Design review of a minibinder against an ArsR family transcriptional regulator

The binder covers a largely helical surface on an ArsR family transcriptional regulator from the Terrabacteria group. A stretch near the target's N terminus and a longer one toward its C terminus form this surface, which mixes aromatic and aliphatic side chains with polar and charged ones.

Target sequence: MKKDTLSLIFTALADPTRRKILTRLAQSEATVKEVSEPFEISAPAISQHIKVLERAGLVERTSKGQWRTLTIRTEPLNEASAWVEKHRSEWNQRFDTLEEHLNTMTKKEEQ

Starting binder, 80 residues: QSPLAGLPMSPEDKRLWEEIKAAYREAISYPELSEEIKGMIRDLFEDFEPKAPLIQFLRDAYERYKRLLEHAIAAARAAQ

Modelled complex:
Amino acid sequence: MKKDTLSLIFTALADPTRRKILTRLAQSEATVKEVSEPFEISAPAISQHIKVLERAGLVERTSKGQWRTLTIRTEPLNEASAWVEKHRSEWNQRFDTLEEHLNTMTKKEEQ
Amino acid sequence: QSPLAGLPMSPEDKRLWEEIKAAYREAISYPELSEEIKGMIRDLFEDFEPKAPLIQFLRDAYERYKRLLEHAIAAARAAQ
Repeated sequence: MKKDTLSLIFTALADPTRRKILTRLAQSEATVKEVSEPFEISAPAISQHIKVLERAGLVERTSKGQWRTLTIRTEPLNEASAWVEKHRSEWNQRFDTLEEHLNTMTKKEEQ
Repeated sequence: QSPLAGLPMSPEDKRLWEEIKAAYREAISYPELSEEIKGMIRDLFEDFEPKAPLIQFLRDAYERYKRLLEHAIAAARAAQ
């Protein structure tokens, strides 16, 4: 089964370690070593987290000669945020409509 | 398919969702509510996906929904 782009993004964001990596990269680009330093987990585990972030398009490797740095890409975050906001707006509209009908029912009874 | 479908739910979110399901199912069981209002309740809750980030909508609205619904049922009974 092929995963769509949003599924990859939300899967990547669901893990607290990956969110901390993204927060660090939002401050500045960094090497894998620099990103890894605050964590008490293995180098292979960090590398796997970075692969998940890359597949989601949230992190990009930039090669300059022999040096590799990780850079955050914010476009998938904007896509996820837009999806959440669309659902919030639609849900709130239905909630408000229900609330209006229930308030009308209450006001009729009081009159 | 929902992009949230494979995500886990925390134990806290599972408890909240079970409470909300019980409350909504009780609400649509009241004969005093019109089928129009029951339909609106179903539209909000029956197909709702209770994963982060969406479950926060229900957390924020839960007590307000319950109070309003209880008020409407009491008003409907008083008007008989």

All structures and binding outcomes here are computed predictions, and none has been measured in an experiment.

At the start, the binder's loops lie against target Phe10 and Trp83, while its second and third helices run along target Trp91, Phe95, Leu98 and Leu102. Each design is made from, and compared with, the best one so far, called the template. All changes are in the binder.

1. Leu54→Phe with Arg64→Gln gives a predicted loss in affinity. In a binder loop, Leu54 rests on target Trp83, whereas phenylalanine finds no lasting partner. On helix 3, Gln64 still touches target Phe95 but lacks the charge for arginine's salt bridge to target Glu99. Either loss could account for the result, and the starting design remains the template.

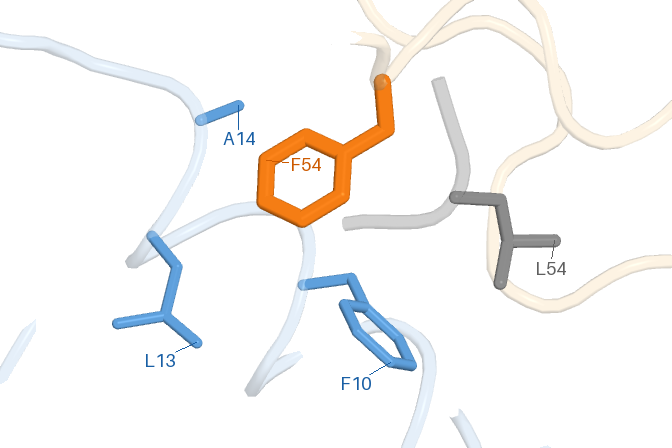
Leu54→Phe near target Phe10, Leu13 and Ala14, with the old binder laid onto the new pose, the old side chain gray, the new one orange and target residues blue. These views use one predicted model apiece and draw its polar contacts as dashes; the text counts only contacts that most of the models share.

2. With Leu44→Val and Tyr65→Val, binding is expected to stay level with the template. Leu44, on helix 2, spans target Trp91, Arg94, Phe95 and Leu98, while the shorter valine reaches only Phe95. Position 65, on helix 3, meets that same ring before and after. Binder Pro3 loses its packing, but binder Asp47 gains polar bonds to target Trp91 and Arg94, which may compensate. Neither change is kept.

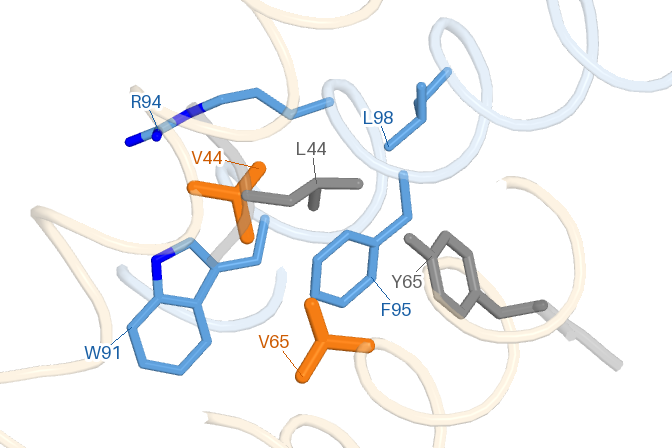
Leu44→Val and Tyr65→Val with target Trp91, Arg94, Phe95 and Leu98.

3. Predicted binding under Phe48→Met and Leu68→Tyr is improved. On helix 2, flexible Met48 keeps the contact with target Trp91 and adds Phe95. On helix 3, Tyr68 retains leucine's contacts with target Glu99 and Leu102, and also lies against target Leu98 and hydrogen bonds to its backbone. Fuller coverage of this helix plausibly outweighs the packing lost at binder Pro3, though the two contributions cannot be separated. Both changes enter the template.

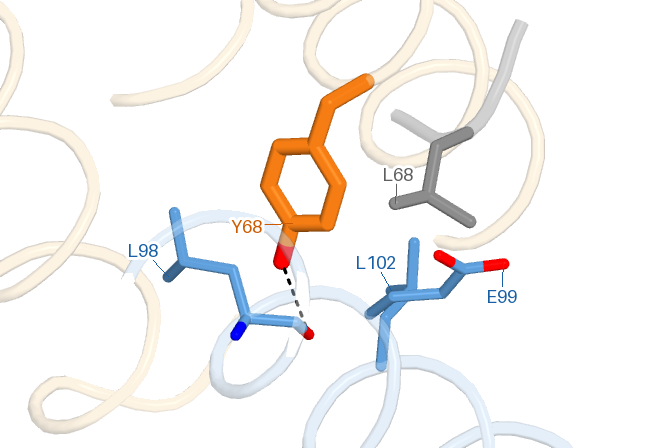
Leu68→Tyr with target Leu98, Glu99 and Leu102, the old binder laid onto the new pose.

4. There is reason to expect that Pro3→His and Asp47→Trp make binding much weaker. Loop position 3 keeps its backbone hydrogen bond to target Ser7. On helix 2, Asp47 hydrogen bonds to target Trp91 and pairs with target Arg94. Tryptophan gives up both bonds, although it still touches Trp91 and bonds to target His87. The backbone bond between binder Asp43 and target Arg94 also goes, so disruption of this polar cluster is a likely cause. The template stands.

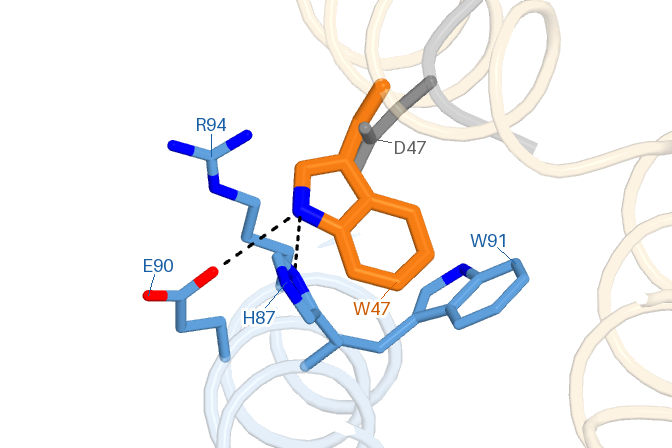
Asp47→Trp with target His87, Glu90, Trp91 and Arg94.

5. Met40→Tyr with Tyr62→Val gives a large loss in predicted affinity. Met40, on helix 2, lies across target Leu98 and His101, and tyrosine trades Leu98 for Thr97. On helix 3, Val62 only grazes target Trp91, which Tyr62 leans against. A poorly fitting ring at one site and reduced coverage at the other could both contribute. Both changes are dropped.

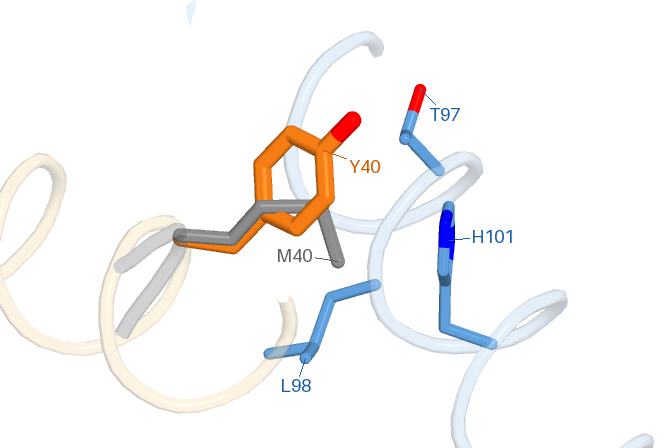
Met40→Tyr with target Thr97, Leu98 and His101.

6. Once Met40→Arg and Arg64→Trp are made, binding is expected to fall sharply. Arg40 still reaches target Leu98 and His101 but brings a charge to a partly nonpolar site. Trp64 stays on target Phe95 while losing arginine's hydrogen bond to target Asn92 and salt bridges to target Asp96 and Glu99. Binder Met48 also leaves Phe95. Either change may be a chemical mismatch, and neither is kept.

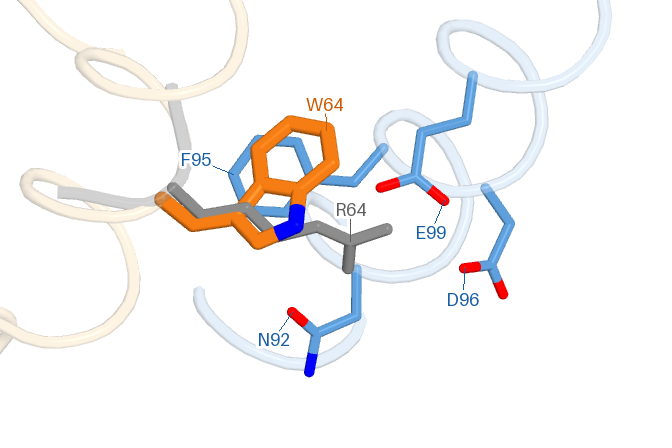
Arg64→Trp with target Asn92, Phe95, Asp96 and Glu99.

7. Modelled binding under Met40→His and Ala61→Ile is impaired. His40 holds target Leu98 but loses target His101, as does binder Glu36. On helix 3, Ile61 extends alanine's contact with target Trp91 to Asn92 and Phe95, while binder Leu44 comes off Trp91. Either a poorer fit at position 40 or crowding at 61 could explain this design. The template is unchanged.

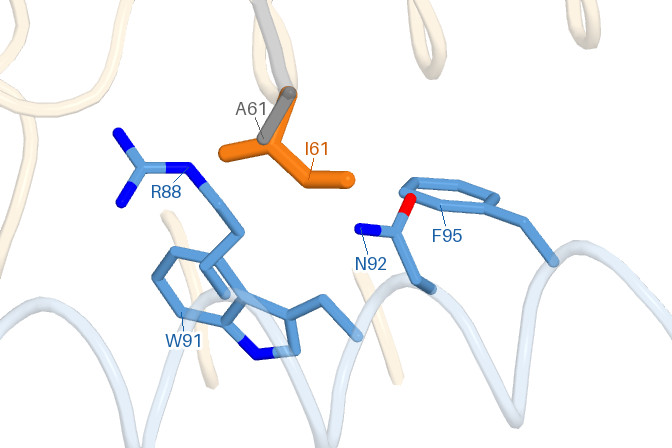
Ala61→Ile with target Arg88, Trp91, Asn92 and Phe95.

8. Met40→Leu and His71→Lys are expected to make binding neither stronger nor weaker. Leucine, nonpolar and close to methionine in size, keeps target Leu98 and His101 and adds Thr97, so it seems a reasonable substitute. His71 hardly reaches target Leu102, whereas Lys71 lies against it and hydrogen bonds to target Asn103. The added contacts bring no evident benefit, and neither change is adopted.

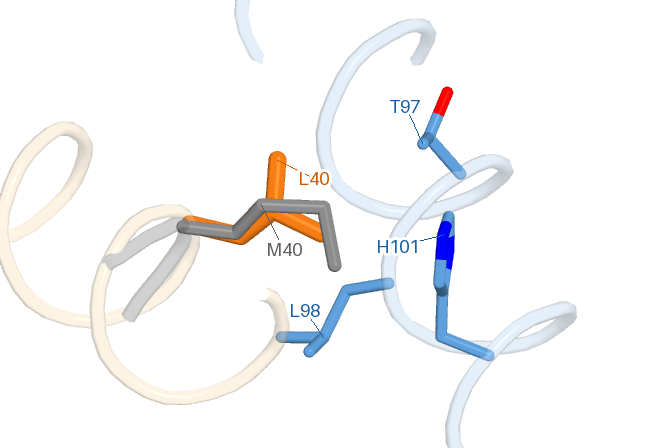
Met40→Leu with target Thr97, Leu98 and His101.

9. Leu33→Phe with Ala61→Ile leaves predicted affinity about the same. Loop position 33 meets target Met105 with either side chain. Ile61 again covers target Trp91, Asn92 and Phe95, and binder Glu36 again loses target His101. That both are tolerated here points to His40 as the likelier problem in design 7, although the partner changes differ. The template stays.

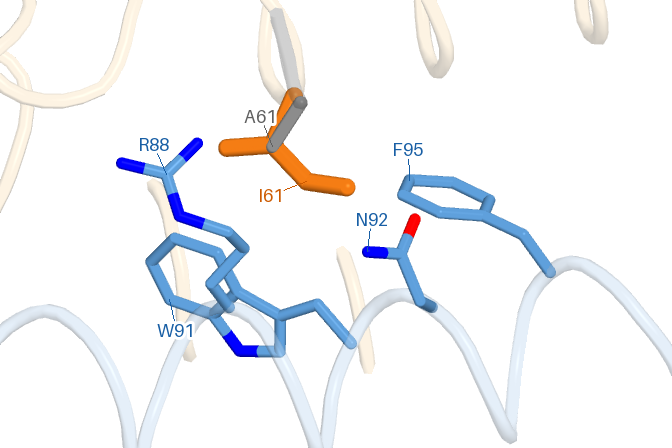
Ala61→Ile beside target Arg88, Trp91, Asn92 and Phe95.

10. With Tyr65→Phe and Ala72→Val, both on helix 3, binding is expected to hold level. Phe65 meets target Phe95 as tyrosine does, suggesting that the hydroxyl matters little. Val72 adds bulk but, like alanine, touches only target Leu102. Binder Glu36 parts from target His101 without apparent cost. Neither change is carried forward.

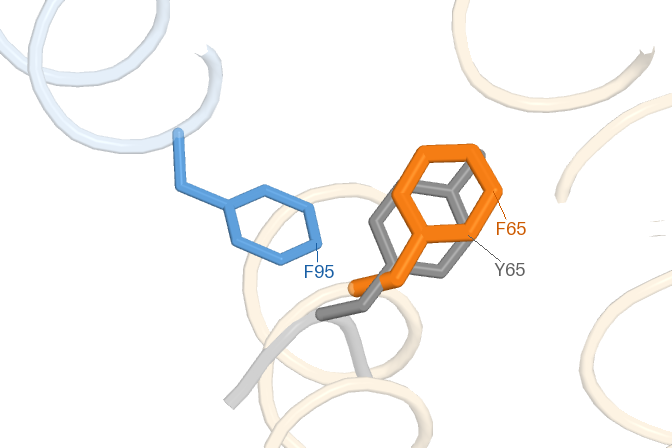
Tyr65→Phe with target Phe95.

11. Computed binding under Met40→Ile and Asp47→Phe is severely impaired. Ile40, branched close to the backbone, keeps target Leu98 but exchanges His101 for Thr97. Phe47 touches target Trp91 yet can form neither aspartate's hydrogen bond to it nor the salt bridge to target Arg94. Binder Asp43 also loses its backbone bond with Arg94. The parallel with design 4 casts suspicion on an aromatic residue at 47, without clearing Ile40. Both changes are discarded.

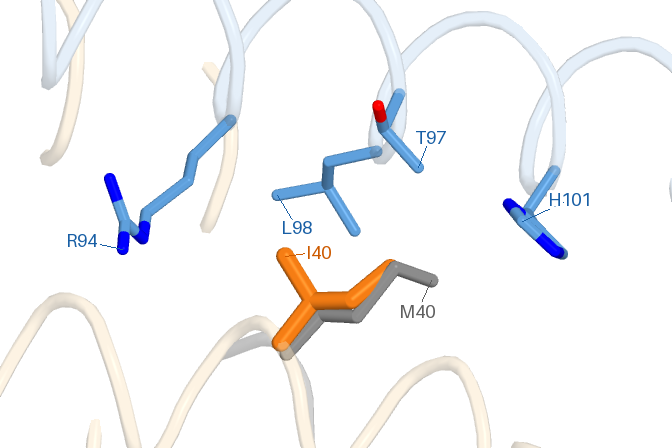
Met40→Ile with target Arg94, Thr97, Leu98 and His101.

12. There is reason to expect that Leu7→Ile and Ala61→Pro neither strengthen nor weaken binding. In the binder's N-terminal loop, Ile7 sits on target Phe10 and Thr11 just as leucine does. Pro61 keeps target Trp91 and adds Arg88. Proline often strains a helix, but may be tolerated this early in helix 3. The template is retained.

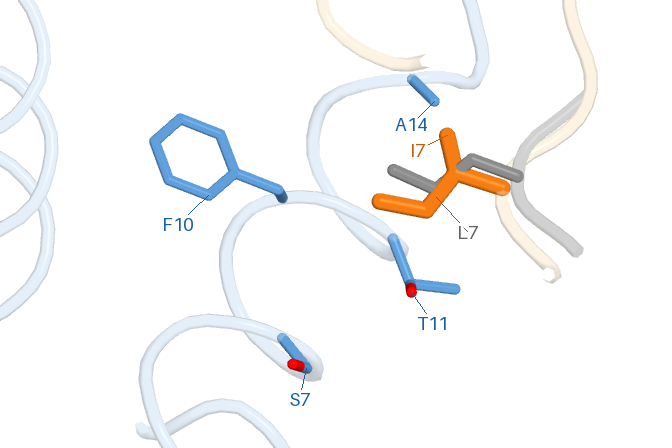
Leu7→Ile with target Ser7, Phe10, Thr11 and Ala14.

13. Leu4→Phe with Leu7→Ile gives a predicted gain in affinity. Leu4 only brushes target Phe10, whereas the larger ring settles against target Ser7 and Trp83, plausibly anchoring the N-terminal loop. Ile7 keeps target Phe10 and Thr11. Its unchanged contacts and the level result in design 12 make Phe4 the likelier contributor, though neither change is tested alone. Both join the template.

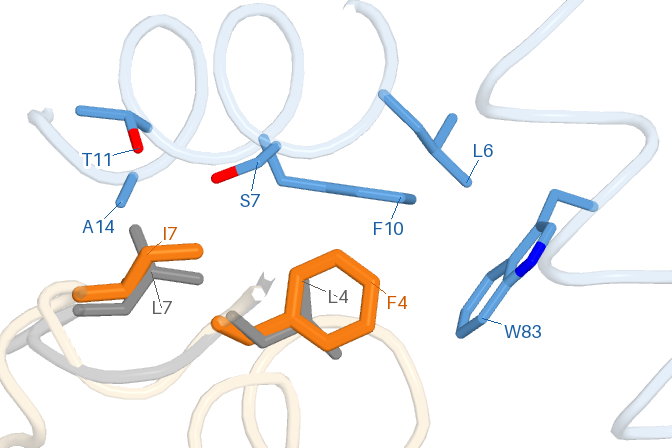
Leu4→Phe and Leu7→Ile with target Leu6, Ser7, Phe10, Thr11, Ala14 and Trp83.

14. Once Phe4→Met and Arg64→Lys are made, binding is expected to stay level with the new template. Met4 keeps target Ser7 and trades Trp83 for Leu6 and Phe10, apparently another workable nonpolar fit. Lys64 retains the packing against target Phe95 and the hydrogen bond to target Asn92, but not the salt bridges to target Asp96 and Glu99. A long, positive side chain may therefore suffice without those specific pairings. Neither change is kept.

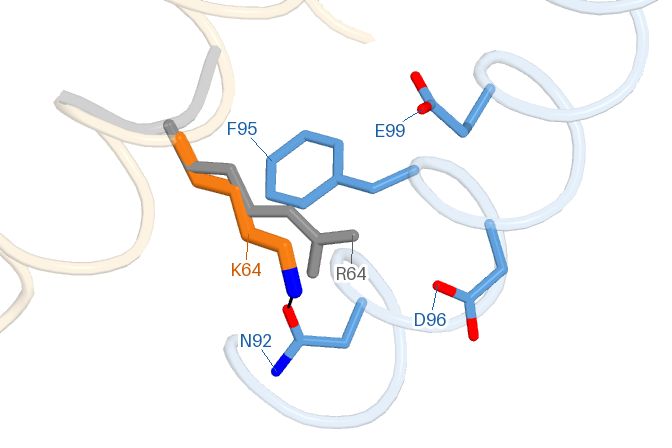
Arg64→Lys with target Asn92, Phe95, Asp96 and Glu99.

15. Predicted binding under Asp60→Thr and Tyr65→Leu is preserved. On helix 3, neutral Thr60 gives up the salt bridge to target Arg88 and scarcely reaches it, while Leu65 maintains the contact with target Phe95. Some helix 2 packing is lost, and binder Ala75 picks up target Leu102. Neither that salt bridge nor a ring at 65 appears essential. The template stands.

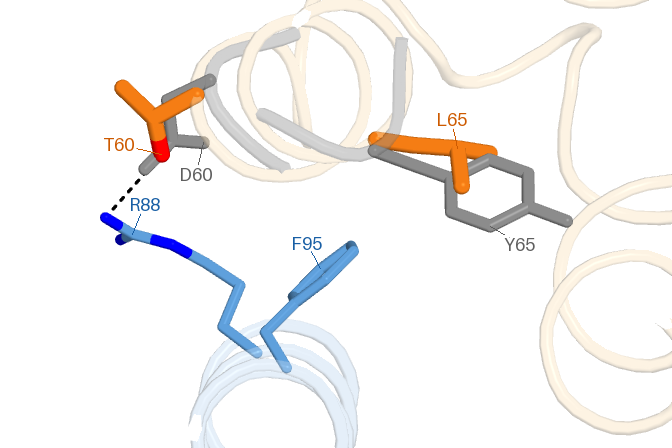
Asp60→Thr and Tyr65→Leu with target Arg88 and Phe95.

16. Glu12→Ala and Ala61→Pro are expected to leave binding about as strong as before. Position 12, on helix 1, has no persistent contact with the target in either form. Pro61 again adds target Arg88 to alanine's contact with Trp91, supporting the view that this position is permissive. Neither change is adopted.

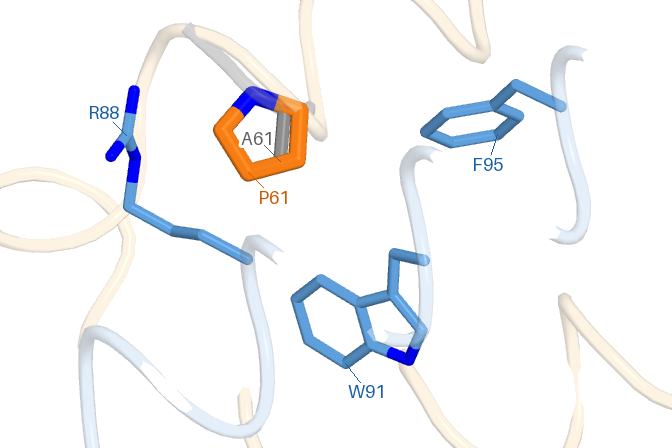
Ala61→Pro with target Arg88, Trp91 and Phe95.

17. Ile7→Thr with Tyr68→Phe gives essentially no change in computed affinity. Thr7 replaces packing against target Phe10 and Thr11 with a hydrogen bond to Thr11. In this template, Tyr68 hydrogen bonds to target Glu99. Phenylalanine loses that bond, stays against target Leu98 and Glu99, and swaps Phe95 for Leu102. The ring may thus matter more than its hydroxyl. The template is unchanged.

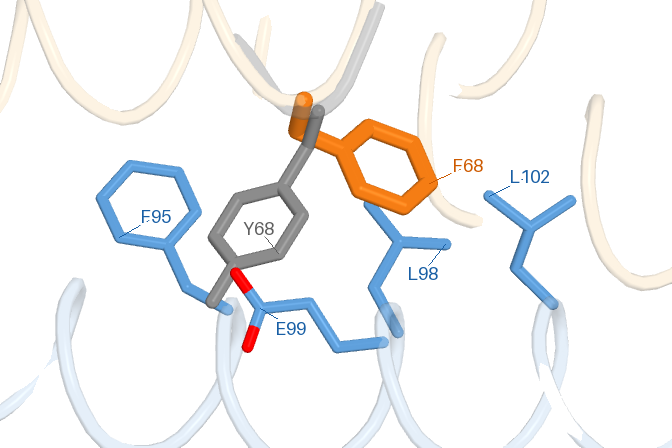
Tyr68→Phe with target Phe95, Leu98, Glu99 and Leu102.

18. With Phe57→Val and Arg64→Ile, binding is expected to decrease. Phe57, early in helix 3, rests on target Phe10, Leu13 and Ala14, while the smaller valine leaves that patch and makes only a backbone hydrogen bond with target Arg88. Ile64 touches target Phe95 but loses the polar bonds to target Asn92, Asp96 and Glu99. Binder Gln56 also loses its bond to target Arg19. Lost packing and lost polar contacts are both plausible causes, and neither change is kept.

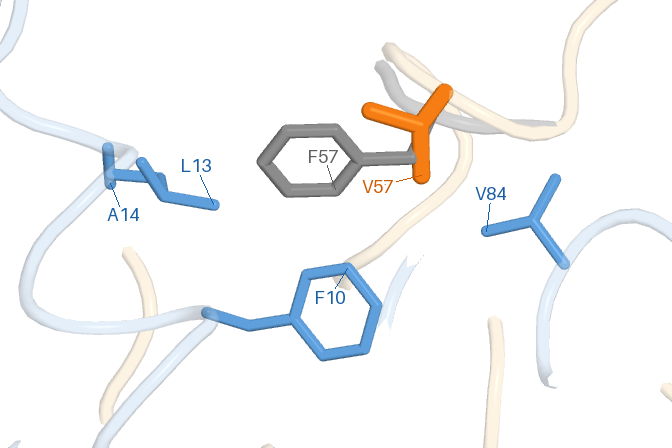
Phe57→Val with target Phe10, Leu13, Ala14 and Val84.

The best overall is design 13, which carries Leu4→Phe, Leu7→Ile, Phe48→Met and Leu68→Tyr and is predicted to bind far better than the start.

Final binder: QSPFAGIPMSPEDKRLWEEIKAAYREAISYPELSEEIKGMIRDLFEDMEPKAPLIQFLRDAYERYKRYLEHAIAAARAAQ

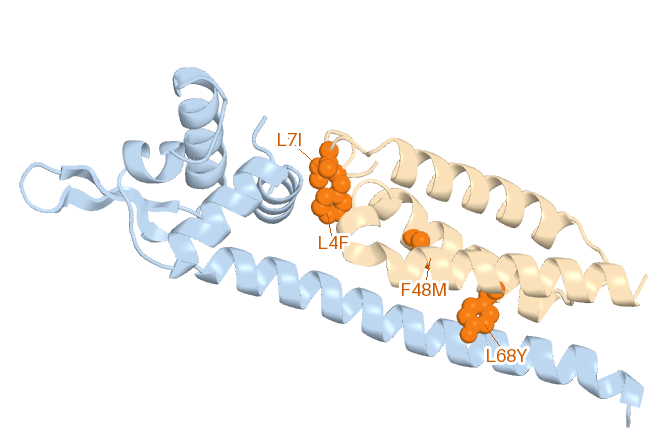
The whole final complex, with the target pale blue, the binder pale orange and side chains that differ from the start as orange spheres.

The predictions favor nonpolar coverage of target Trp91, Phe95, Leu98 and Leu102 by binder helices 2 and 3. Methionine at binder position 48 together with tyrosine at 68 suits this strip, and phenylalanine appears acceptable at 68. Position 40 fares best with methionine or leucine against target Leu98 and His101. Around target Phe10 and Trp83, the favored designs have phenylalanine or methionine at binder position 4 and retain Leu54 and Phe57.

They also favor polar partners beside the strip: binder Asp47 facing target Trp91 and Arg94, and arginine or lysine at binder position 64 near target Asn92, Asp96 and Glu99. Binder positions 7, 61 and 65 accept several side chains.

Because every change comes paired with another, the cautions for single positions are inferences. The predictions argue against aromatic residues at binder position 47, uncharged residues at 64, and tyrosine, arginine, histidine or isoleucine at 40. With less support, they also disfavor phenylalanine at 54 and shrinking binder Phe57 or Tyr62 to valine.